# Mutating a minibinder against an Xcc1710-like protein

The starting design was a helical minibinder of 64 residues, and it had no well-defined predicted position on its target, an Xcc1710-like domain-containing protein from Betaproteobacteria. All structures and binding effects described here came from computation, not from laboratory measurement.

Target sequence: MKHGAMKLHLTTAENNNLITGYSQSYIEVNKQRHARNLIVMPQQLILDWDVKNFTELTEQHLSKIAEFNSEVVLLGVGEKHQFLHPKIYQSLAVKGIPVECMTTGAACRTYNILMSEGRNVLAALIL

Starting binder sequence: MEEERERMLSLFKSQLRYLLRLVRNLGGEEAAEAKRAILRMIIYFAQQGDDEMARQMAAFVKEQ

Modelled complex:
Amino acid sequence: MKHGAMKLHLTTAENNNLITGYSQSYIEVNKQRHARNLIVMPQQLILDWDVKNFTELTEQHLSKIAEFNSEVVLLGVGEKHQFLHPKIYQSLAVKGIPVECMTTGAACRTYNILMSEGRNVLAALIL
Amino acid sequence: MEEERERMLSLFKSQLRYLLRLVRNLGGEEAAEAKRAILRMIIYFAQQGDDEMARQMAAFVKEQ
């Protein structure tokens, strides 16, 4: 059985990226596992987001995300809630893009919910 | 339990209708703030692990 892994079942739009599972060590998008930090949007999957871990997250990493002009950014920060200095959100804040910080599992579930309702959501997921 | 949950959902739907009316009738920053409030209501329940409430609220918004 999976070690803390979750399989997600959700009705989805057939052409959108769906997070189909997650664990401490991977994010599964469209049934394909990725053992890396990544960014998922309904029509785009970014596998070369160069964040190593949460403590090395910088404003520059989030300023790149701002360029996608999403309605909302879900930032999954790992298994436990962690505080992120408000300065790091600055690029998103000046564009009026809300950022919601949560566990990576919560971000996966929330992404699927918002995506399935047609929202322009971006999930930036750190394992 | 089920009856209380349906009453809560009805209250949230009323608030969502109000916010959606603000989005439709106002412009600029006020409409943007109403849109953000709608999203935060949905996200709050997903963060609490109540995915069903979040999904029902999101579906309601889409239906409007």
């Amino acid at each position: 059985m999976k070690h803390g892994a979750m399989k997600l079942h959700l009705t989805t739009a057939e052409n959108n990226n769906l997070i189909t599972g997650y664990s401490q060590s991977y994010i599964e998008v469209n049934k394909q596992r990725h053992a890396r930090n990544l960014i998922v949007m309904p029509q785009q999957l970014i596998l070369d987001w160069d964040v190593k871990n949460f403590t090395e997250l910088t404003e520059q990493h989030l300023s790149k995300i701002a360029e996608f002009n999403s309605e909302v950014v879900l930032l999954g920060v790992g298994e436990k809630h962690q505080f992120l200095h408000p300065k790091i959100y600055q690029s998103l804040a000046v564009k009026g893009i809300p950022v919601e910080c949560m566990t990576t599992g919560a971000a996966c579930r929330t992404y699927n919910i918002l995506m399935s309702e047609g929202r322009n959501v971006l999930a930036a997921l750190i394992l | 339990m089920e009856e209380e949950r349906e009453r809560m959902l009805s209250l949230f739907k009323s608030q969502l209708r109000y916010l959606l009316r603000l989005v439709r009738n106002l412009g600029g920053e006020e409409a943007a703030e109403a849109k953000r409030a709608i999203l935060r209501m949905i996200i709050y329940f997903a963060q609490q692990g109540d995915d069903e409430m979040a999904r029902q609220m999101a579906a309601f918004v889409k239906e409007q």

Each trial mutated the working design, meaning the best binder so far, and was compared with it.

Trial 1. L39Q/R40V/D51E left the modelled interaction about the same. Two mutations lay in the binder's second helix and the other lengthened an acidic side chain in its third. Neither version docked reliably, so there were no contacts to compare, and the starting design stayed.

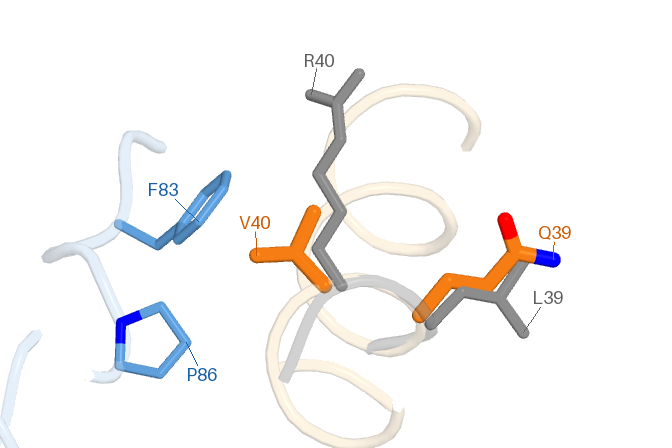
L39Q/R40V near target Phe83 and Pro86, with the old binder laid onto the new pose; old side chains are gray, new ones orange and target residues blue. Each close-up shows one of several predicted models, with close polar atoms joined by dashes; the text counts only contacts that most of the models share.

Trial 2. With Q47E/A59K/K62R, the modelled interaction was essentially unchanged. Adding a negative charge to the second helix and a positive one to the third still gave no settled placement, and the mutations were dropped.

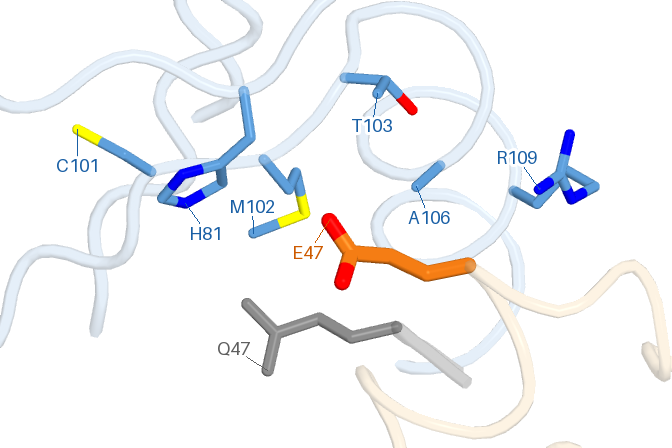
Q47E with target His81, Met102, Ala106 and Arg109.

Trial 3. R55H/A59R/K62R made the modelled interaction stronger, and this became the working design. The binder now had a defined pose. In its third helix, His55 lay against target Ile113 and hydrogen-bonded to target Glu117. Arg59 and Arg62 both formed salt bridges with that glutamate, and Arg62 also hydrogen-bonded to its backbone. Long, positive side chains suit an exposed acid, though K62R had not been enough in trial 2's combination.

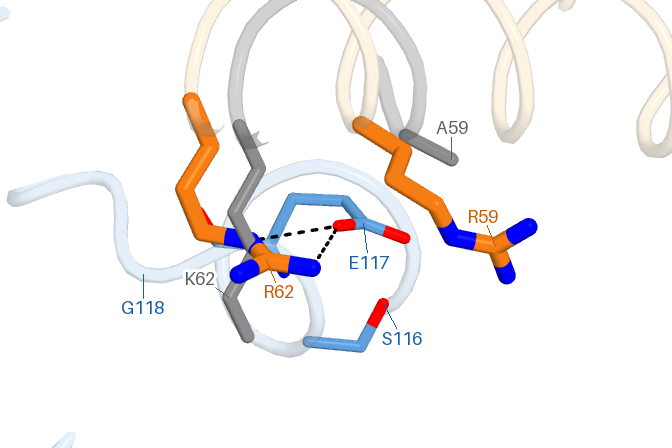
K62R and A59R with target Ser116, Glu117 and Gly118.

Trial 4. The modelled interaction got weaker with I42Q/A46M. In the second helix, Ile42 had rested on target Leu114 and Ala46 on target Thr110, but the variant had no dependable pose. Polar glutamine may have suited the leucine poorly, or methionine may have been too long.

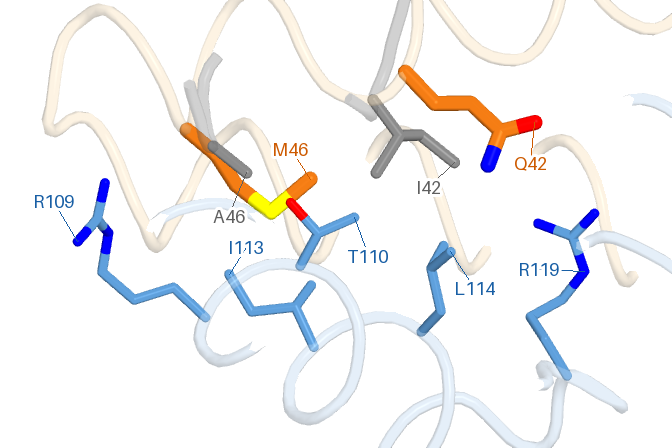
A46M and I42Q with target Thr110, Ile113 and Leu114.

Trial 5. A46Q/Q47F/H55Y weakened the modelled interaction greatly, and the placement became uncertain. Gln47 had only grazed the target, whereas Ala46 had touched target Thr110 and His55 had engaged target Ile113 and Glu117. All three replacements were larger, so crowding was a possible cause.

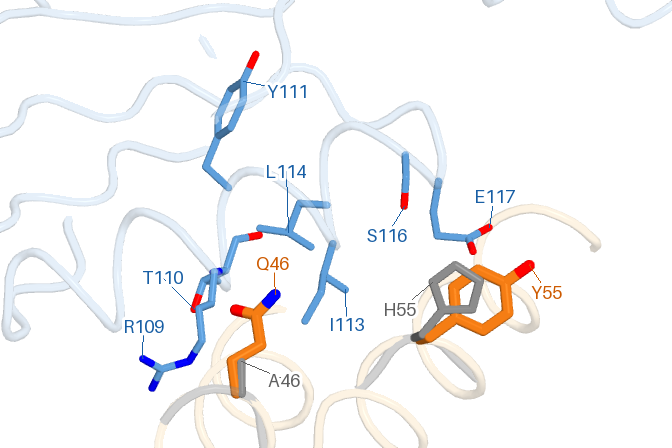
H55Y and A46Q laid onto the earlier design's pose, with target Thr110, Ile113 and Glu117.

Trial 6. R40K/A46V gave a much stronger modelled interaction, and both mutations were carried forward. Lys40 stayed against target Glu100 without the salt bridge Arg40 had made. Where Ala46 had met target Thr110, Val46 fitted against target Ala106 and Arg109, its backbone hydrogen-bonding to the arginine. Elsewhere, binder Leu39 reached target Glu100, Asp51 formed a salt bridge with target Arg109, and His55 gained a hydrogen bond to target Ser116, while binder Ala54 and Ala58 loosened their contacts. Compact valine may have reseated the helices, but the two mutations were not tested separately.

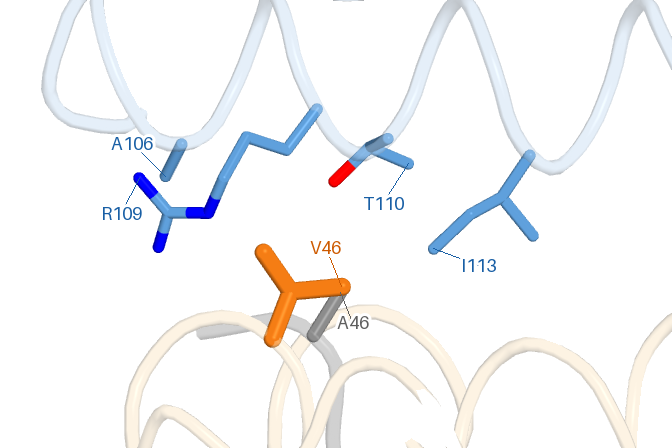
A46V with target Ala106, Arg109, Thr110 and Ile113.

Trial 7. After I43S/V46I/R59M, the modelled interaction was far weaker, and no clear pose remained. Serine offered little of the nonpolar surface Ile43 had laid on target Glu100 and Met102. Isoleucine enlarged Val46, and methionine lacked the charge Arg59 had paired with target Glu117. Any of these could have mattered.

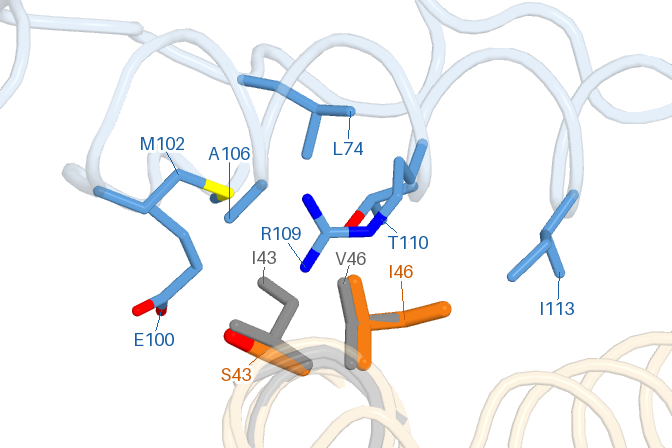
V46I and I43S laid onto the earlier design's pose, with target Glu100, Met102, Ala106 and Arg109.

Trial 8. A58Y/V61E made the modelled interaction much weaker. Both third-helix positions had been marginal to the interface. Tyr58 now pressed against target Leu114, Glu117 and Arg119, hydrogen-bonding to the last, and Glu61 formed a salt bridge with the same arginine. However, binder Val46 and His55 lost their hydrogen bonds to target Arg109 and Ser116. The new contacts seemed to come at the expense of the existing fit.

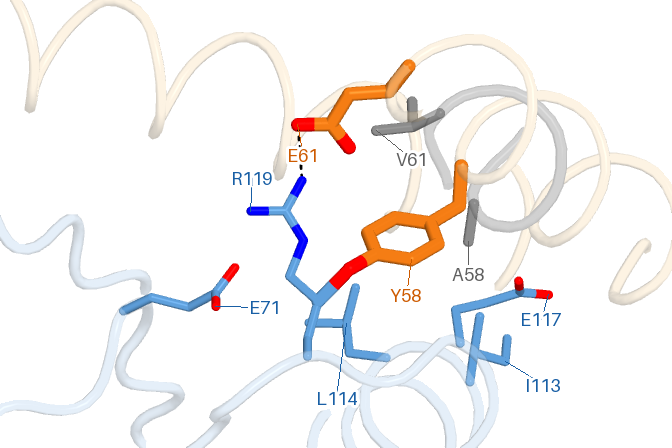
A58Y and V61E with target Leu114, Glu117 and Arg119.

Trial 9. I43Y/A54P/V61E sharply weakened the modelled interaction and left the binder without a reliable position. Tyrosine put a bulky ring where Ile43 had met target Glu100 and Met102. Ala54 had only brushed target Ile113, but proline lacks the backbone NH that a helix uses and may have distorted the third helix.

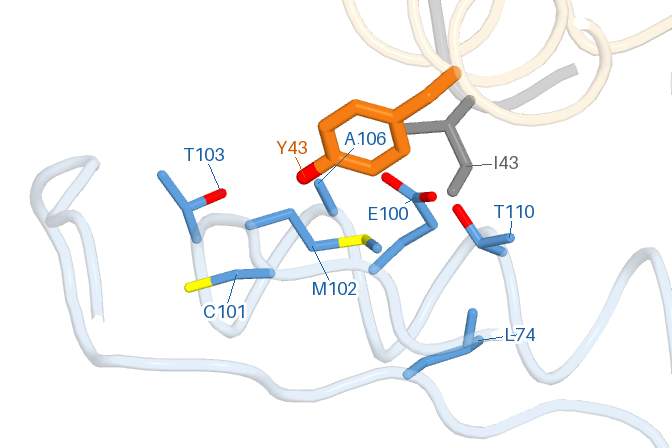
I43Y laid onto the earlier design's pose, with target Leu74, Glu100 and Met102.

Trial 10. The modelled interaction became far weaker with I43L/R59L. Leu43 kept the contact with target Met102 but lost the one with Glu100. Leu59 still lay against target Glu117 but could form no salt bridge. This suggested that branching at binder position 43, charge at 59, or both mattered.

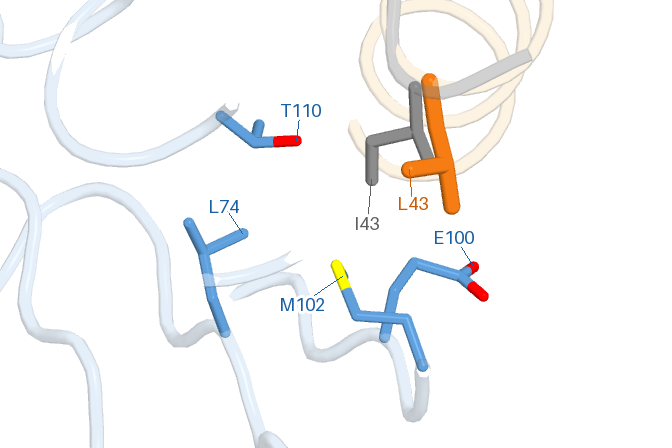
I43L with target Leu74, Glu100 and Met102.

Trial 11. R36I/R59Y/R62Y produced a much weaker modelled interaction, with no trustworthy placement. In the second helix, Arg36 had rested on target Pro98. The tyrosines removed both positive partners of target Glu117, which was a likely contributor.

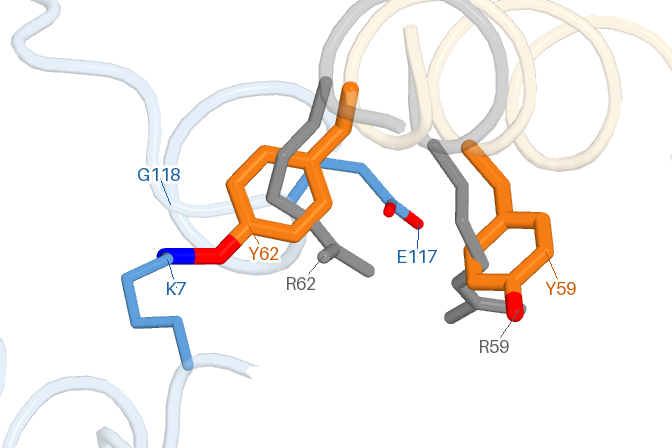
R62Y and R59Y with target Lys7, Glu117 and Gly118.

Trial 12. With I43F/H55L/R59N, the modelled interaction weakened markedly and the docking became indefinite. Leucine could not reproduce His55's hydrogen bonds to target Ser116 and Glu117, and asparagine was shorter than Arg59 and uncharged. Phenylalanine may also have been too bulky beside target Met102.

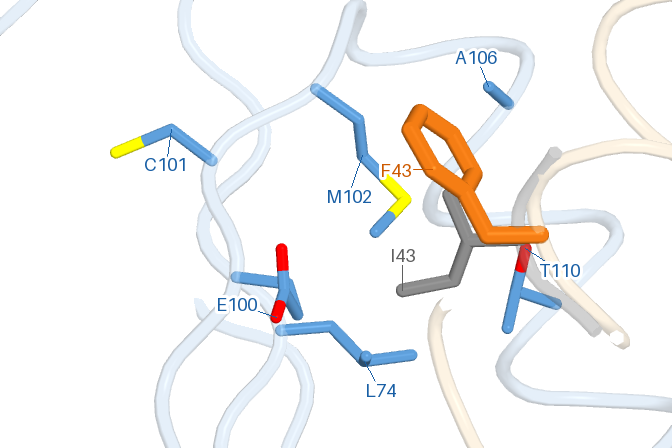
I43F with target Leu74, Glu100 and Met102.

Trial 13. V46N/V61E left the modelled interaction much weaker. Polar Asn46 touched target Ile113 instead of Ala106 and Arg109, and Glu61 again paired with target Arg119. Binder Glu29, Ala32 and Lys35 gained contacts around target Ala93 and Gly96, but Asp51 lost its salt bridge to target Arg109 and His55 its bond to target Ser116. The binder appeared to have shifted.

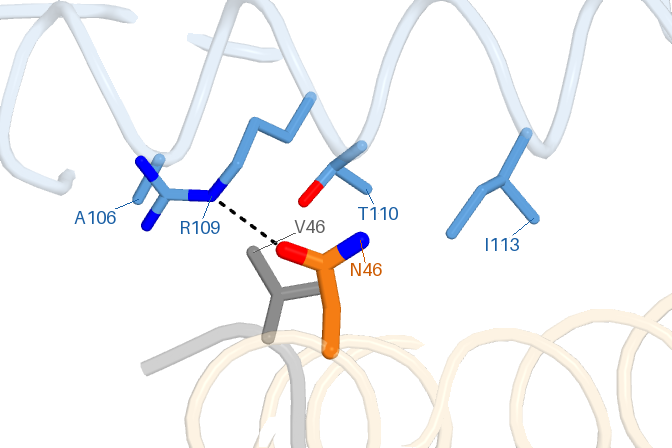
V46N with target Ala106, Arg109 and Ile113.

Trial 14. A far weaker modelled interaction followed L39I/Q47E/A54S. Leu39 had spanned target Val72 and Glu100, whereas Ile39, which branches closer to the backbone, reached only Val72. Glu47 remained peripheral, and Ser54 settled against target Ile113. Next to it, binder His55 lost its bond to target Ser116 and its packing against Glu117. These modest changes did not single out a cause.

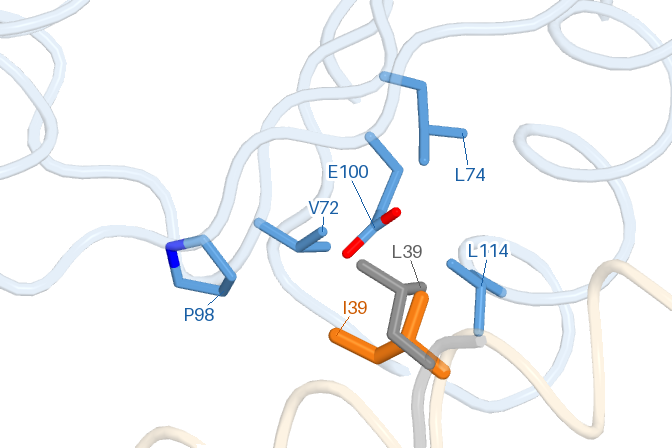
L39I with target Val72, Leu74 and Glu100.

Trial 15. V46Q/V61Y greatly weakened the modelled interaction, and no pose could be assigned with confidence. Val61 had scarcely reached target Arg119, while Val46 had sat against target Ala106 and Arg109. Long, polar glutamine probably suited that spot poorly, although the tyrosine could also have interfered.

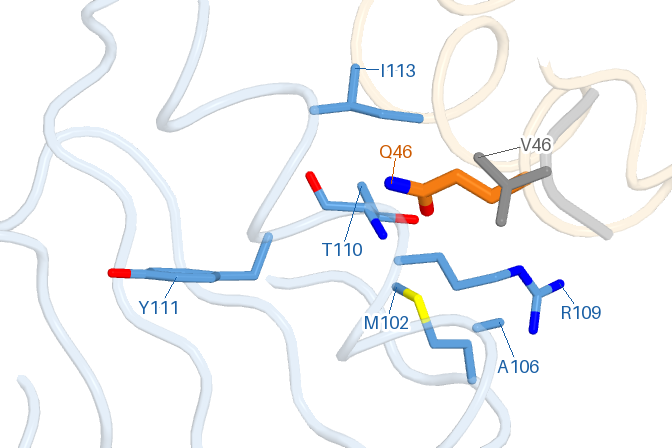
V46Q laid onto the earlier design's pose, with target Ala106, Arg109 and Thr110.

Trial 16. Under E52D/R59E, the modelled interaction got much weaker. Binder position 52 made no lasting target contact in either form. Glu59 lost the salt bridge and hardly reached target Glu117, and binder His55 lost its hydrogen bonds to target Ser116 and Glu117. Repulsion between the two glutamates was the likeliest explanation.

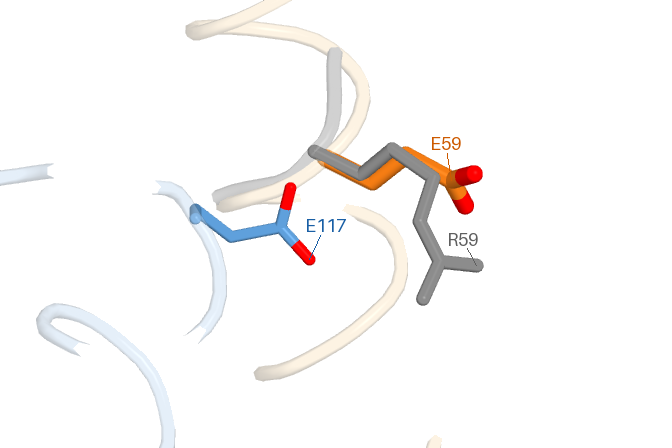
R59E with target Glu117.

Trial 17. A32L/Q48H made the modelled interaction stronger, and this variant became the working design. Ala32 had made no consistent contact, but Leu32 extended from the second helix onto target Ala93 and the loop residues Gly96, Ile97 and Pro98, a largely nonpolar patch. Binder Lys35 now hydrogen-bonded to the backbone of target Gly96 and lay against Pro98, and binder Arg36 formed a salt bridge with target Glu100. Position 48 stayed off the interface, so the leucine was the more probable cause.

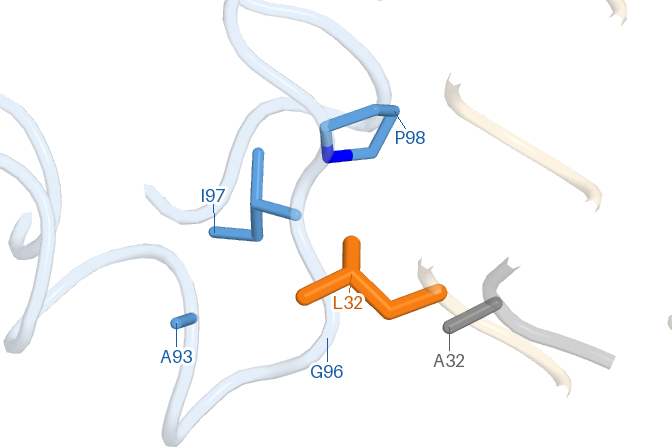
A32L with target Ala93, Gly96, Ile97 and Pro98.

Trial 18. L39I/R62L led to a far weaker modelled interaction. Ile39 kept target Val72 and Glu100 but lost Leu74, and Leu62 gave up the salt bridge to target Glu117. Binder Ile42 and Ala54 gained contacts with target Leu114 and Ile113. Meanwhile Val46 moved from target Ala106 to Thr110 and lost its backbone hydrogen bond, and His55 lost its bond to target Ser116. As in trials 8 and 13, new contacts apparently did not compensate for a disturbed fit.

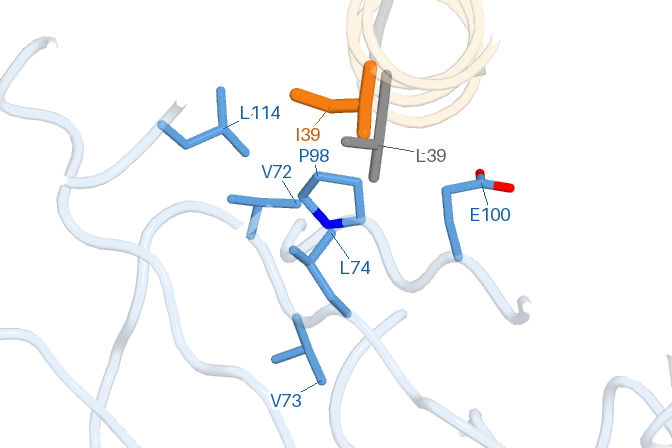
L39I with target Val72, Leu74 and Glu100.

The best design overall came from trial 17 and carried A32L/R40K/A46V/Q48H/R55H/A59R/K62R. Its modelled interaction was far stronger than the starting design's, and its interface was predicted with confidence.

Final binder sequence: MEEERERMLSLFKSQLRYLLRLVRNLGGEEALEAKRAILKMIIYFVQHGDDEMAHQMARFVREQ

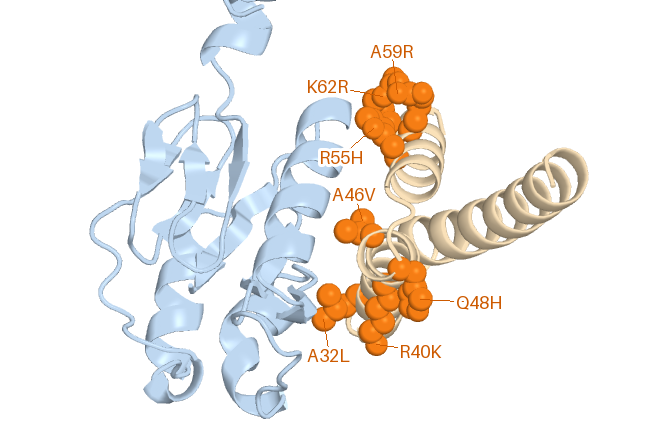
The whole final complex, with the target pale blue, the binder pale orange and side chains that differ from the start as orange spheres.

Because mutations came in groups, the preferences at single positions remained inferences. Along the binder's second helix, the predictions favored well-fitted aliphatic side chains: Leu32 on the target's Ala93 to Pro98 patch, Leu39 on target Val72, Leu74 and Glu100, Ile43 on target Glu100 and Met102, and compact Val46 against target Ala106 and Arg109. Long, basic Lys35, Arg36 and Lys40 accompanied them, meeting the target's Gly96 backbone, Pro98 and Glu100.

On the third helix, the predictions favored complementary charges and hydrogen bonds: acidic Asp51 opposite target Arg109, His55 bonding to target Ser116 and Glu117, and Arg59 and Arg62 paired with Glu117. They argued against removing or reversing those positive charges, placing larger or polar residues at binder position 46, exchanging leucine and isoleucine at 39 or 43, and reaching for target Arg119 from 58 or 61 at the expense of the established contacts.